The target is the nitrogenase-stabilizing/protective protein NifW from Rhizobium etli.

Target sequence: MCRCSADSSPVDVKDILNRLKSLSAAEEFFEALGGPYDPKVLDVSRLHIMKRMGQYLAAEDFSHLPDRVIAARARAILERAYCDFATSAPLSHRVFKVLKDHNPNRPVTPGRTVVPLDSFLKPFEKK

Starting minibinder sequence: SPPIRIMQLLVFRVIVLEILRMNGASDEIIRLIKKADTVLDMIRLVKNYKGLKQSVKDMIFRYLDPD

Here is the predicted structure of the unmutated complex.
């Protein structure tokens, strides 16, 4: 059955755009573009990641690019946006953008190196 | 370029839909947002929809603000 695994292959841009048109959640955006993500990071930072993607898109120029290249660029932009926030939690190795899908540093150091985004992820508010 | 504009629209729409869903918005406004053709249309829909708390509207506008 997996013999046609090449099937999961190159991104079909038209299929992606149609998929994106019906999406209402950040996870589906990642899955349609083929970008890996840690669900815990997405739970905390999904709106910031998507906003950052929008900001990066505003600086892009997809003119004259074939659809395959557009899909690859969009995936790279999403990954860049994701990585910007994936290191906001545990900080000892955050600089290395580590560990996409896990959380050994659950205890975020309070008030240190915490990026501003954490301040409007909601709840934190208690100074 | 049109592909960029389309992608930007889809990104902003996901943001709006996520916020609406987090805050229990009605199916009506969700449906209207899914049909919006431009970011401006979404902004007008959100601004004028009386079934949303102002705090929800403010959150949406903050995320759609290019800054």

All structures and binding effects described here are predicted by computation, and none has been measured.

## Mutant 1: Position 18

The edit is Glu18 to Phe, on the binder's first helix. The glutamate forms a salt bridge with target Arg46 and a hydrogen bond to the Ala26 backbone. Replacing it is predicted to be deleterious. Phenylalanine rests against target Arg46 and Leu47 but makes neither polar interaction, which probably explains the loss.

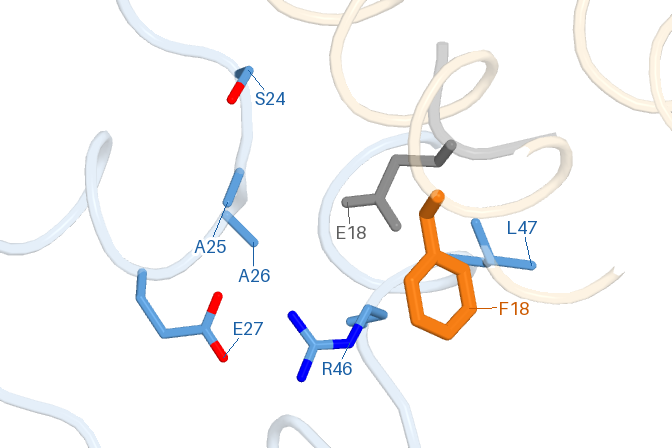
Glu18 to Phe beside target Ala26, Arg46 and Leu47, with the old side chain gray, the new one orange and target residues blue. Dashes in these pictures mark polar contacts in a single prediction; only those that persist from model to model count as bonds in the text.

## Mutant 2: Positions 11, 12 and 22

This mutant combines Val11 to Phe, Phe12 to Asn and Met22 to Leu. Val11 touches target Phe29, Met50 and Met53, Phe12 grazes Gly54, and Met22 meets Arg46 and Leu47. By the score, it is far inferior to the start. The new ring also reaches target Leu57, while Asn12 and Leu22 make no lasting contact. Crowding and lost packing could both contribute.

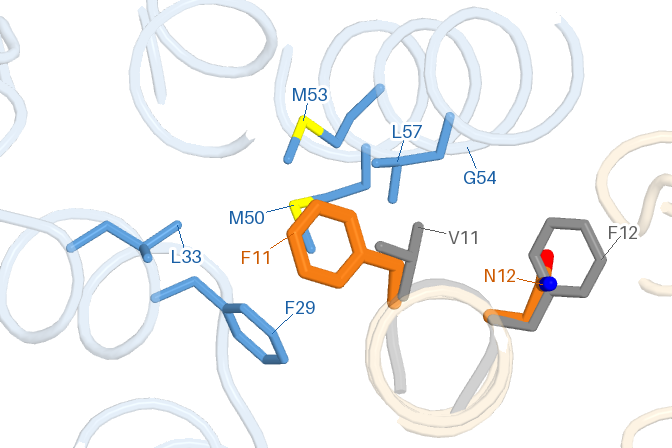
Val11 to Phe and Phe12 to Asn, near target Phe29, Met53 and Gly54.

## Mutant 3: Position 21

Arg21 to Lys changes a residue that hydrogen-bonds to Ser24 in a target loop. The edit is predicted to be neutral. Lysine keeps that bonding, so it seems an adequate substitute, but the design retains arginine.

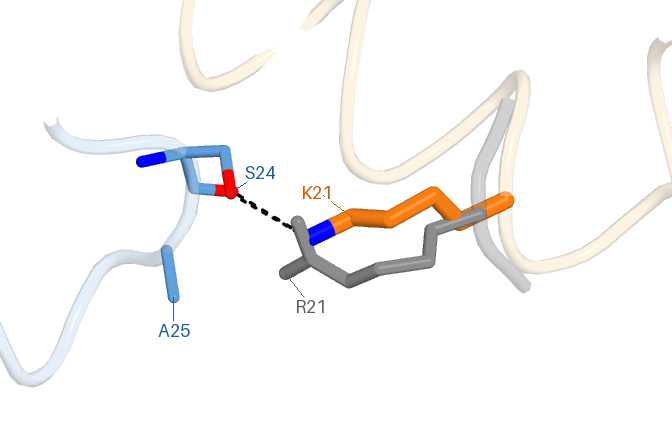
Arg21 to Lys beside target Ser24 and Ala25.

## Mutant 4: Position 63

On the binder's fourth helix, Tyr63 to Asn removes a ring lying against target Leu47, His48 and Lys51. The score is essentially unchanged. Asparagine only brushes the target, suggesting that this packing adds little.

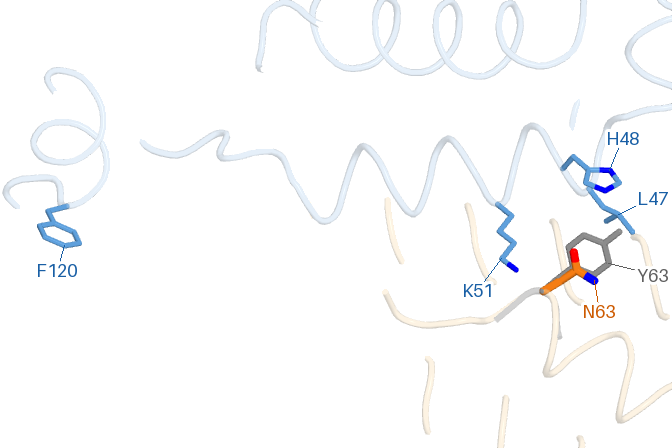
Tyr63 to Asn near target Leu47, His48 and Lys51.

## Mutant 5: Positions 3, 18 and 63

Here Pro3 to Tyr joins Glu18 to Trp and Tyr63 to Ser. The old residues contact target Ile70, Arg46 and His48, respectively, among others. The combination is predicted to be strongly deleterious. Tyr3 reaches target Val13, Lys14 and Leu17, Ser63 makes little contact, and Trp18 trades polar bonds for packing. The missing salt bridge is a plausible contributor.

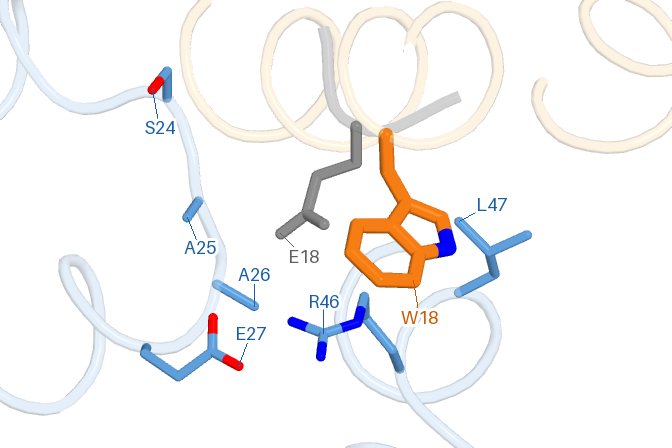
Glu18 to Trp near target Ala26, Arg46 and Leu47.

## Mutant 6: Positions 7 and 14

Met7 to Leu is paired with Val14 to Tyr. Met7 sits among target Leu20, Phe29, Leu57 and Ala74, and Val14 against Ser24, Ala25, Phe29 and Met50. The mutant is inferior by the score. Leu7 leaves target Leu20 and Ala74, Tyr14 adds Ala26, and binder Glu18 loses its hydrogen bond there. The bulky ring may intrude on that bond.

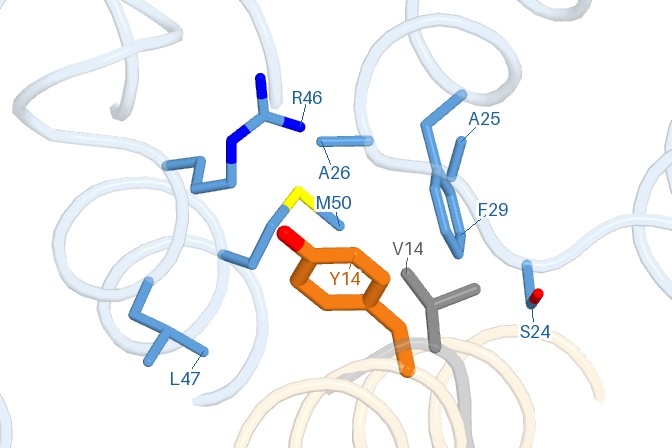
Val14 to Tyr among target Ser24, Ala26, Phe29 and Met50.

## Mutant 7: Positions 11 and 65

The edits are Val11 to Ala and Asp65 to Ser. Val11 faces target Phe29, Met50 and Met53, while Asp65, in the binder's tail, bonds through its backbone to target Lys51. The pair is predicted to be beneficial, making this the best design so far. Ala11 touches only Phe29, and binder Gln8 and Phe12 gain contacts with target Ala58 and Gly54. A smaller residue may let the helix settle better, though neither edit is tested alone.

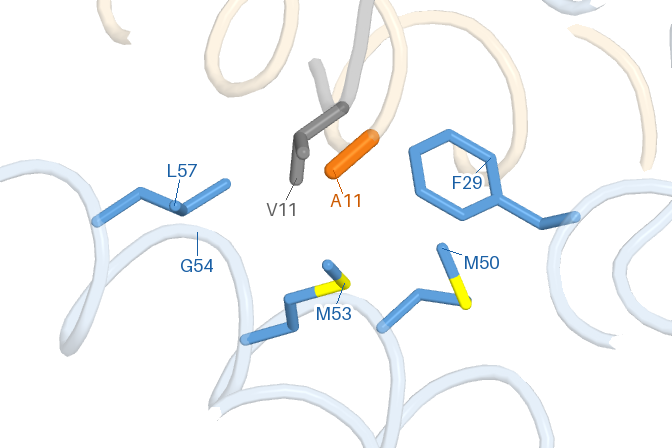
Val11 to Ala facing target Phe29, Met50 and Met53.

## Mutant 8: Positions 3 and 8

Building on mutant 7, Pro3 to Leu accompanies Gln8 to Val. Pro3 touches target Val13 and Ile70, and Gln8 lies along Gly54, Leu57 and Ala58. The result is far inferior by the score. Leu3 adds hydrophobic contacts, but Val8 keeps only target Leu57. Valine may be too short, or proline may matter for starting the helix.

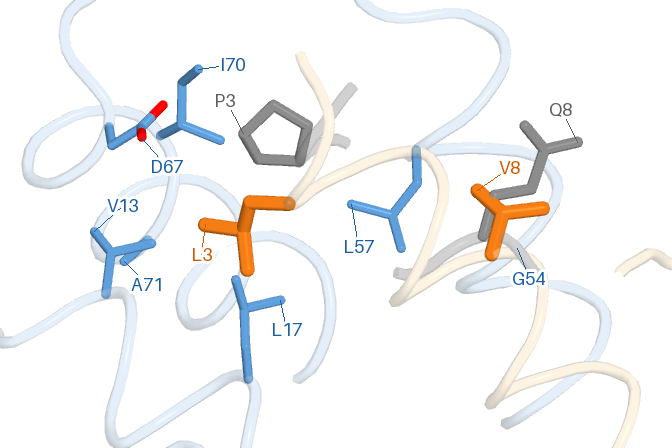
Pro3 to Leu and Gln8 to Val, near target Val13, Leu57 and Ile70.

## Mutant 9: Position 6

Ile6 to Arg replaces a side chain resting on target Leu17. The prediction is strongly deleterious. Arginine keeps that contact but brings its positive charge near target Lys21, so repulsion is a likely cost in this setting.

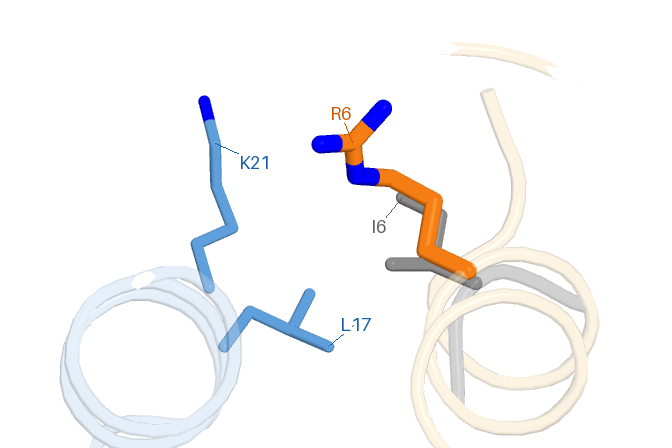
Ile6 to Arg beside target Leu17 and Lys21.

## Mutant 10: Positions 3, 8 and 11

This mutant carries Pro3 to Met, Gln8 to Val and Ala11 to Asn. On the target, Pro3 meets Val13 and Ile70, Gln8 the helix around Leu57, and Ala11 Phe29. By the score, it is far inferior to the best design so far. Met3 gains contacts and Asn11 bonds to the backbone of target Met50, but Val8 scarcely reaches Leu57. Lost glutamine packing and a polar group in a hydrophobic spot may both hurt.

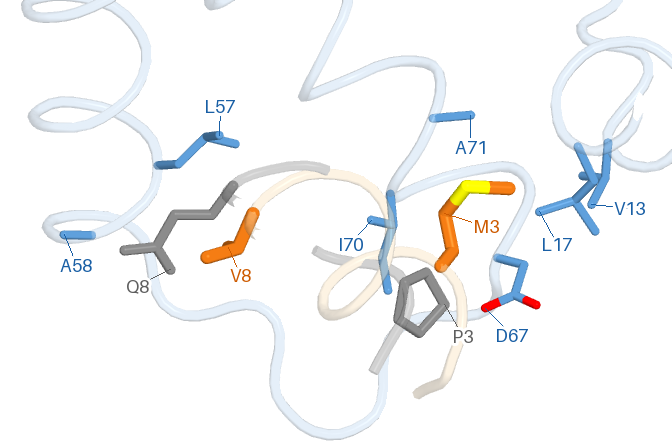
Pro3 to Met and Gln8 to Val, near target Val13, Leu57 and Ile70.

## Mutant 11: Position 21

Arg21 to Leu puts a hydrophobic side chain where arginine bonds to target Ser24. It is predicted to be neutral and is not kept. Leucine hardly touches the serine, so those hydrogen bonds appear dispensable.

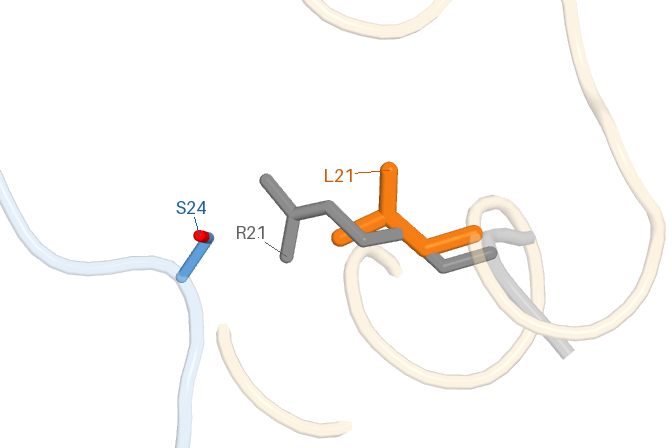
Arg21 to Leu beside target Ser24.

## Mutant 12: Position 67

Asp67 to Asn alters the binder's last residue, which forms a salt bridge with target Lys51. The score stays about level, and aspartate remains. Asn67 bonds to the same lysine through its backbone, which may compensate.

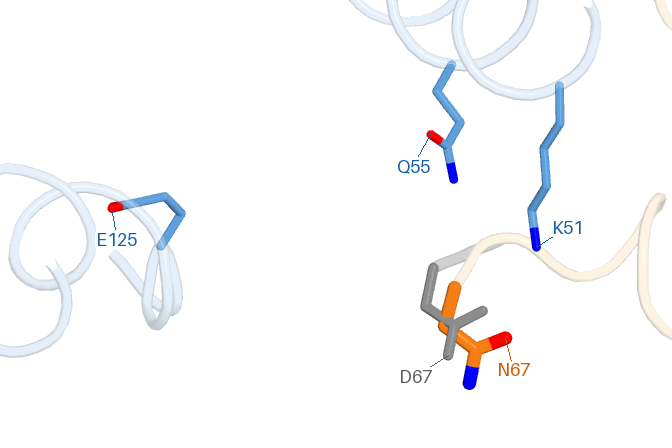
Asp67 to Asn near target Lys51 and Gln55.

## Mutant 13: Positions 6, 10 and 12

Ile6 to Arg comes with Leu10 to Tyr and Phe12 to Tyr. Ile6 touches target Leu17, Leu10 meets Leu20, Lys21 and Phe29, and Phe12 covers Gly54. Superior by the score, this becomes the best design so far. Tyr10 extends to target Leu17, Tyr12 stays on Gly54, and binder Gln8 gains a hydrogen bond to that glycine's backbone. Since Arg6 alone fares badly, one or both tyrosines probably supply the gain or help accommodate it.

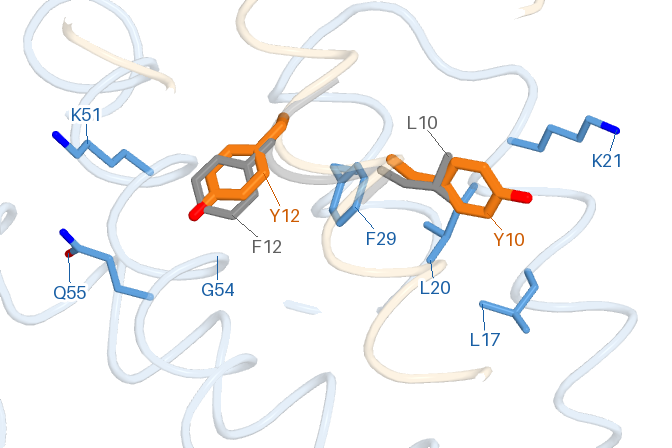
Leu10 to Tyr and Phe12 to Tyr, near target Leu17, Lys21, Phe29 and Gly54.

## Mutant 14: Positions 4 and 15

Ile4 to Leu and Ile15 to Val are made on mutant 13. Ile4 contacts target Leu57 and the loop from Glu60 to Phe62, while Ile15 touches Met50 and Lys51. Together they are predicted to be deleterious. Leu4 loses target Leu57 and Val15 loses Lys51, suggesting that even similar side chains fit differently here.

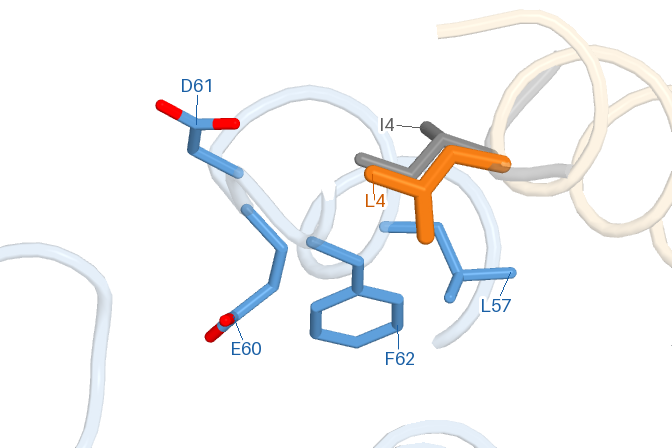
Ile4 to Leu beside target Leu57, Glu60 and Phe62.

## Mutant 15: Positions 8, 12 and 63

The edits are Gln8 to Met, Tyr12 to Leu and Tyr63 to Ile. Gln8 and Tyr12 both engage target Gly54, and Tyr63 lies on Leu47, His48 and Lys51. The score marks this mutant as far inferior. Met8 keeps packing but loses the hydrogen bond, Leu12 shifts to target Phe120, and Ile63 retains only Leu47. Because position 63 tolerated asparagine, the other edits are likelier causes.

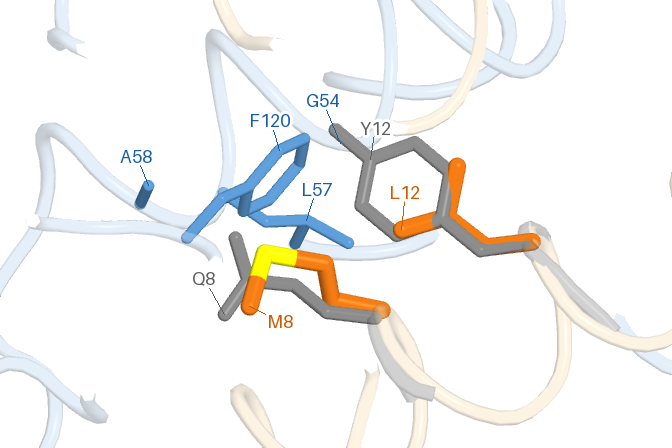
Gln8 to Met and Tyr12 to Leu near target Gly54 and Phe120, with the old binder overlaid on the new pose.

## Mutant 16: Positions 4, 14 and 65

Ile4 to Ala joins Val14 to Gly and Ser65 to Ala. Ile4 touches target Leu57 and the Phe62 loop, Val14 the Ser24 loop, Phe29 and Met50, and the Ser65 backbone bonds to Lys51. The set is predicted to be neutral and is not carried forward. Gly14 loses nearly all contact and Ala65 keeps its bond, while binder Ser1 and Pro3 gain contacts with target Phe62. Gains and losses may cancel.

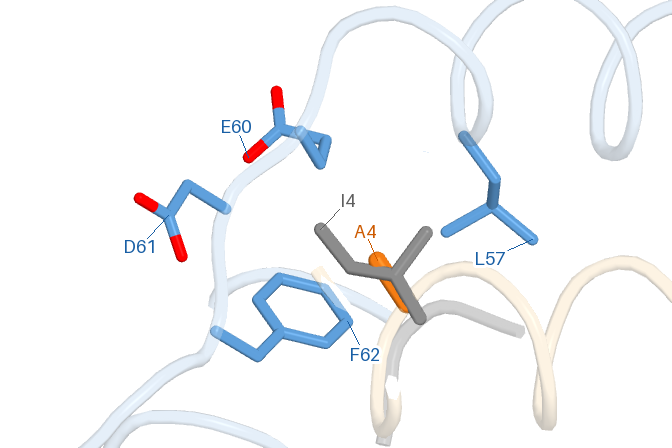
Ile4 to Ala near target Leu57, Glu60 and Phe62.

## Mutant 17: Position 4

Ile4 to Ala now stands alone, shortening the side chain against target Leu57, Glu60, Asp61 and Phe62. It is predicted to be beneficial, giving a new best design so far. Ala4 keeps target Glu60 and Phe62, while binder Ser1 bonds to the Phe62 backbone and Pro3 rests on that residue. Less bulk apparently lets the binder's tip nestle against the loop. This also suggests that Gly14 or Ala65 offset the gain in mutant 16.

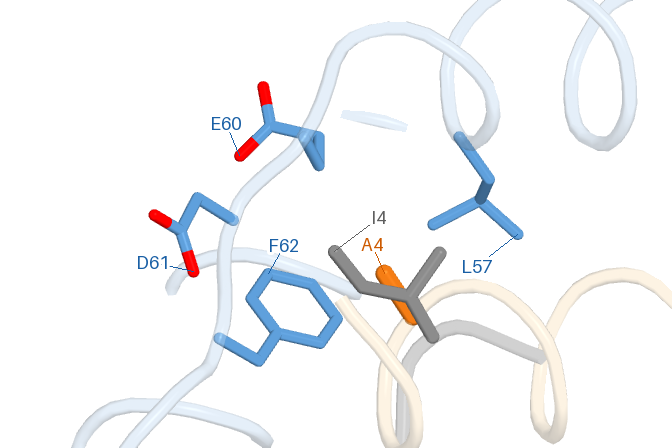
Ile4 to Ala beside target Leu57, Glu60, Asp61 and Phe62.

## Mutant 18: Positions 4, 14 and 18

Ala4 to Gly, Val14 to Ala and Glu18 to Asp shorten residues that contact target Phe62, Phe29 and Arg46, respectively. The mutant is inferior by the score. Gly4 makes only glancing contact, Ala14 loses target Phe29 and Met50, and Asp18 keeps the salt bridge but not the bond to Ala26. Any of these losses could contribute.

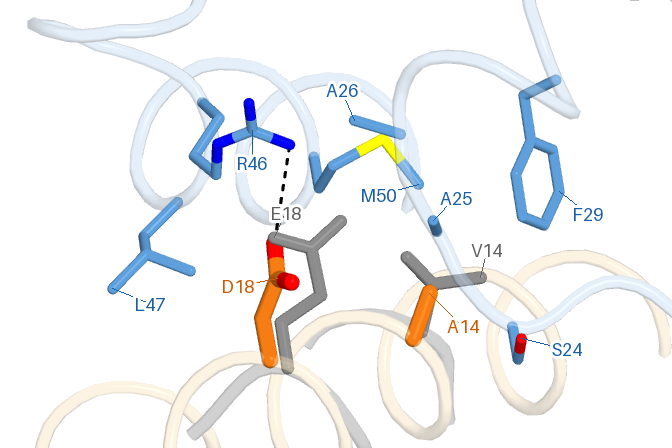
Val14 to Ala and Glu18 to Asp, near target Ala26, Phe29, Arg46 and Met50.

## What NifW wants from a binder

Mutant 17 is the best overall and far superior to the start by the score. It carries Ile4 to Ala, Ile6 to Arg, Leu10 to Tyr, Val11 to Ala, Phe12 to Tyr and Asp65 to Ser.

Final sequence: SPPARRMQLYAYRVIVLEILRMNGASDEIIRLIKKADTVLDMIRLVKNYKGLKQSVKDMIFRYLSPD

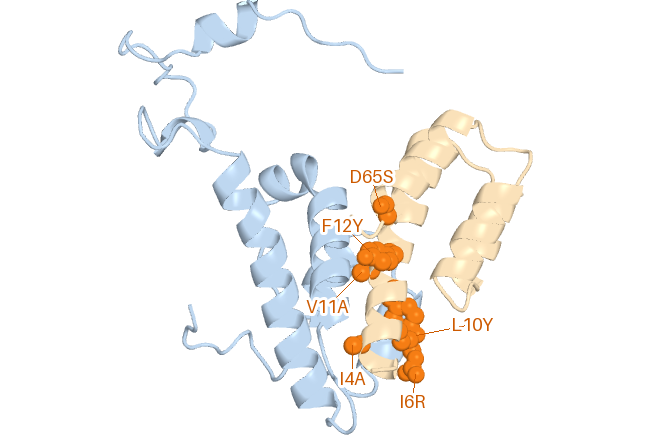
The final complex, with the target pale blue, the binder pale orange and side chains that differ from the start as orange spheres.

The predictions favor an interface carried by the binder's first helix, with Met7, Tyr10, Val14 and Ile15 covering the hydrophobic surface around target Leu20, Phe29 and Met50. They favor alanine at binder position 4 and, on evidence from combined edits, alanine at 11 and tyrosines at 10 and 12. Two polar residues look worth keeping: Gln8, which bonds to target Gly54, and Glu18, which reaches both target Arg46 and the Ala26 backbone. Binder positions 21, 63 and 67 tolerate the single edits tried.

The predictions argue against an aromatic ring at position 18 and against Arg6 without the accompanying tyrosines. Less directly, since these edits come in groups, they also disfavor replacing Pro3 or Gln8, placing rings at 11 or 14, and shrinking Val14.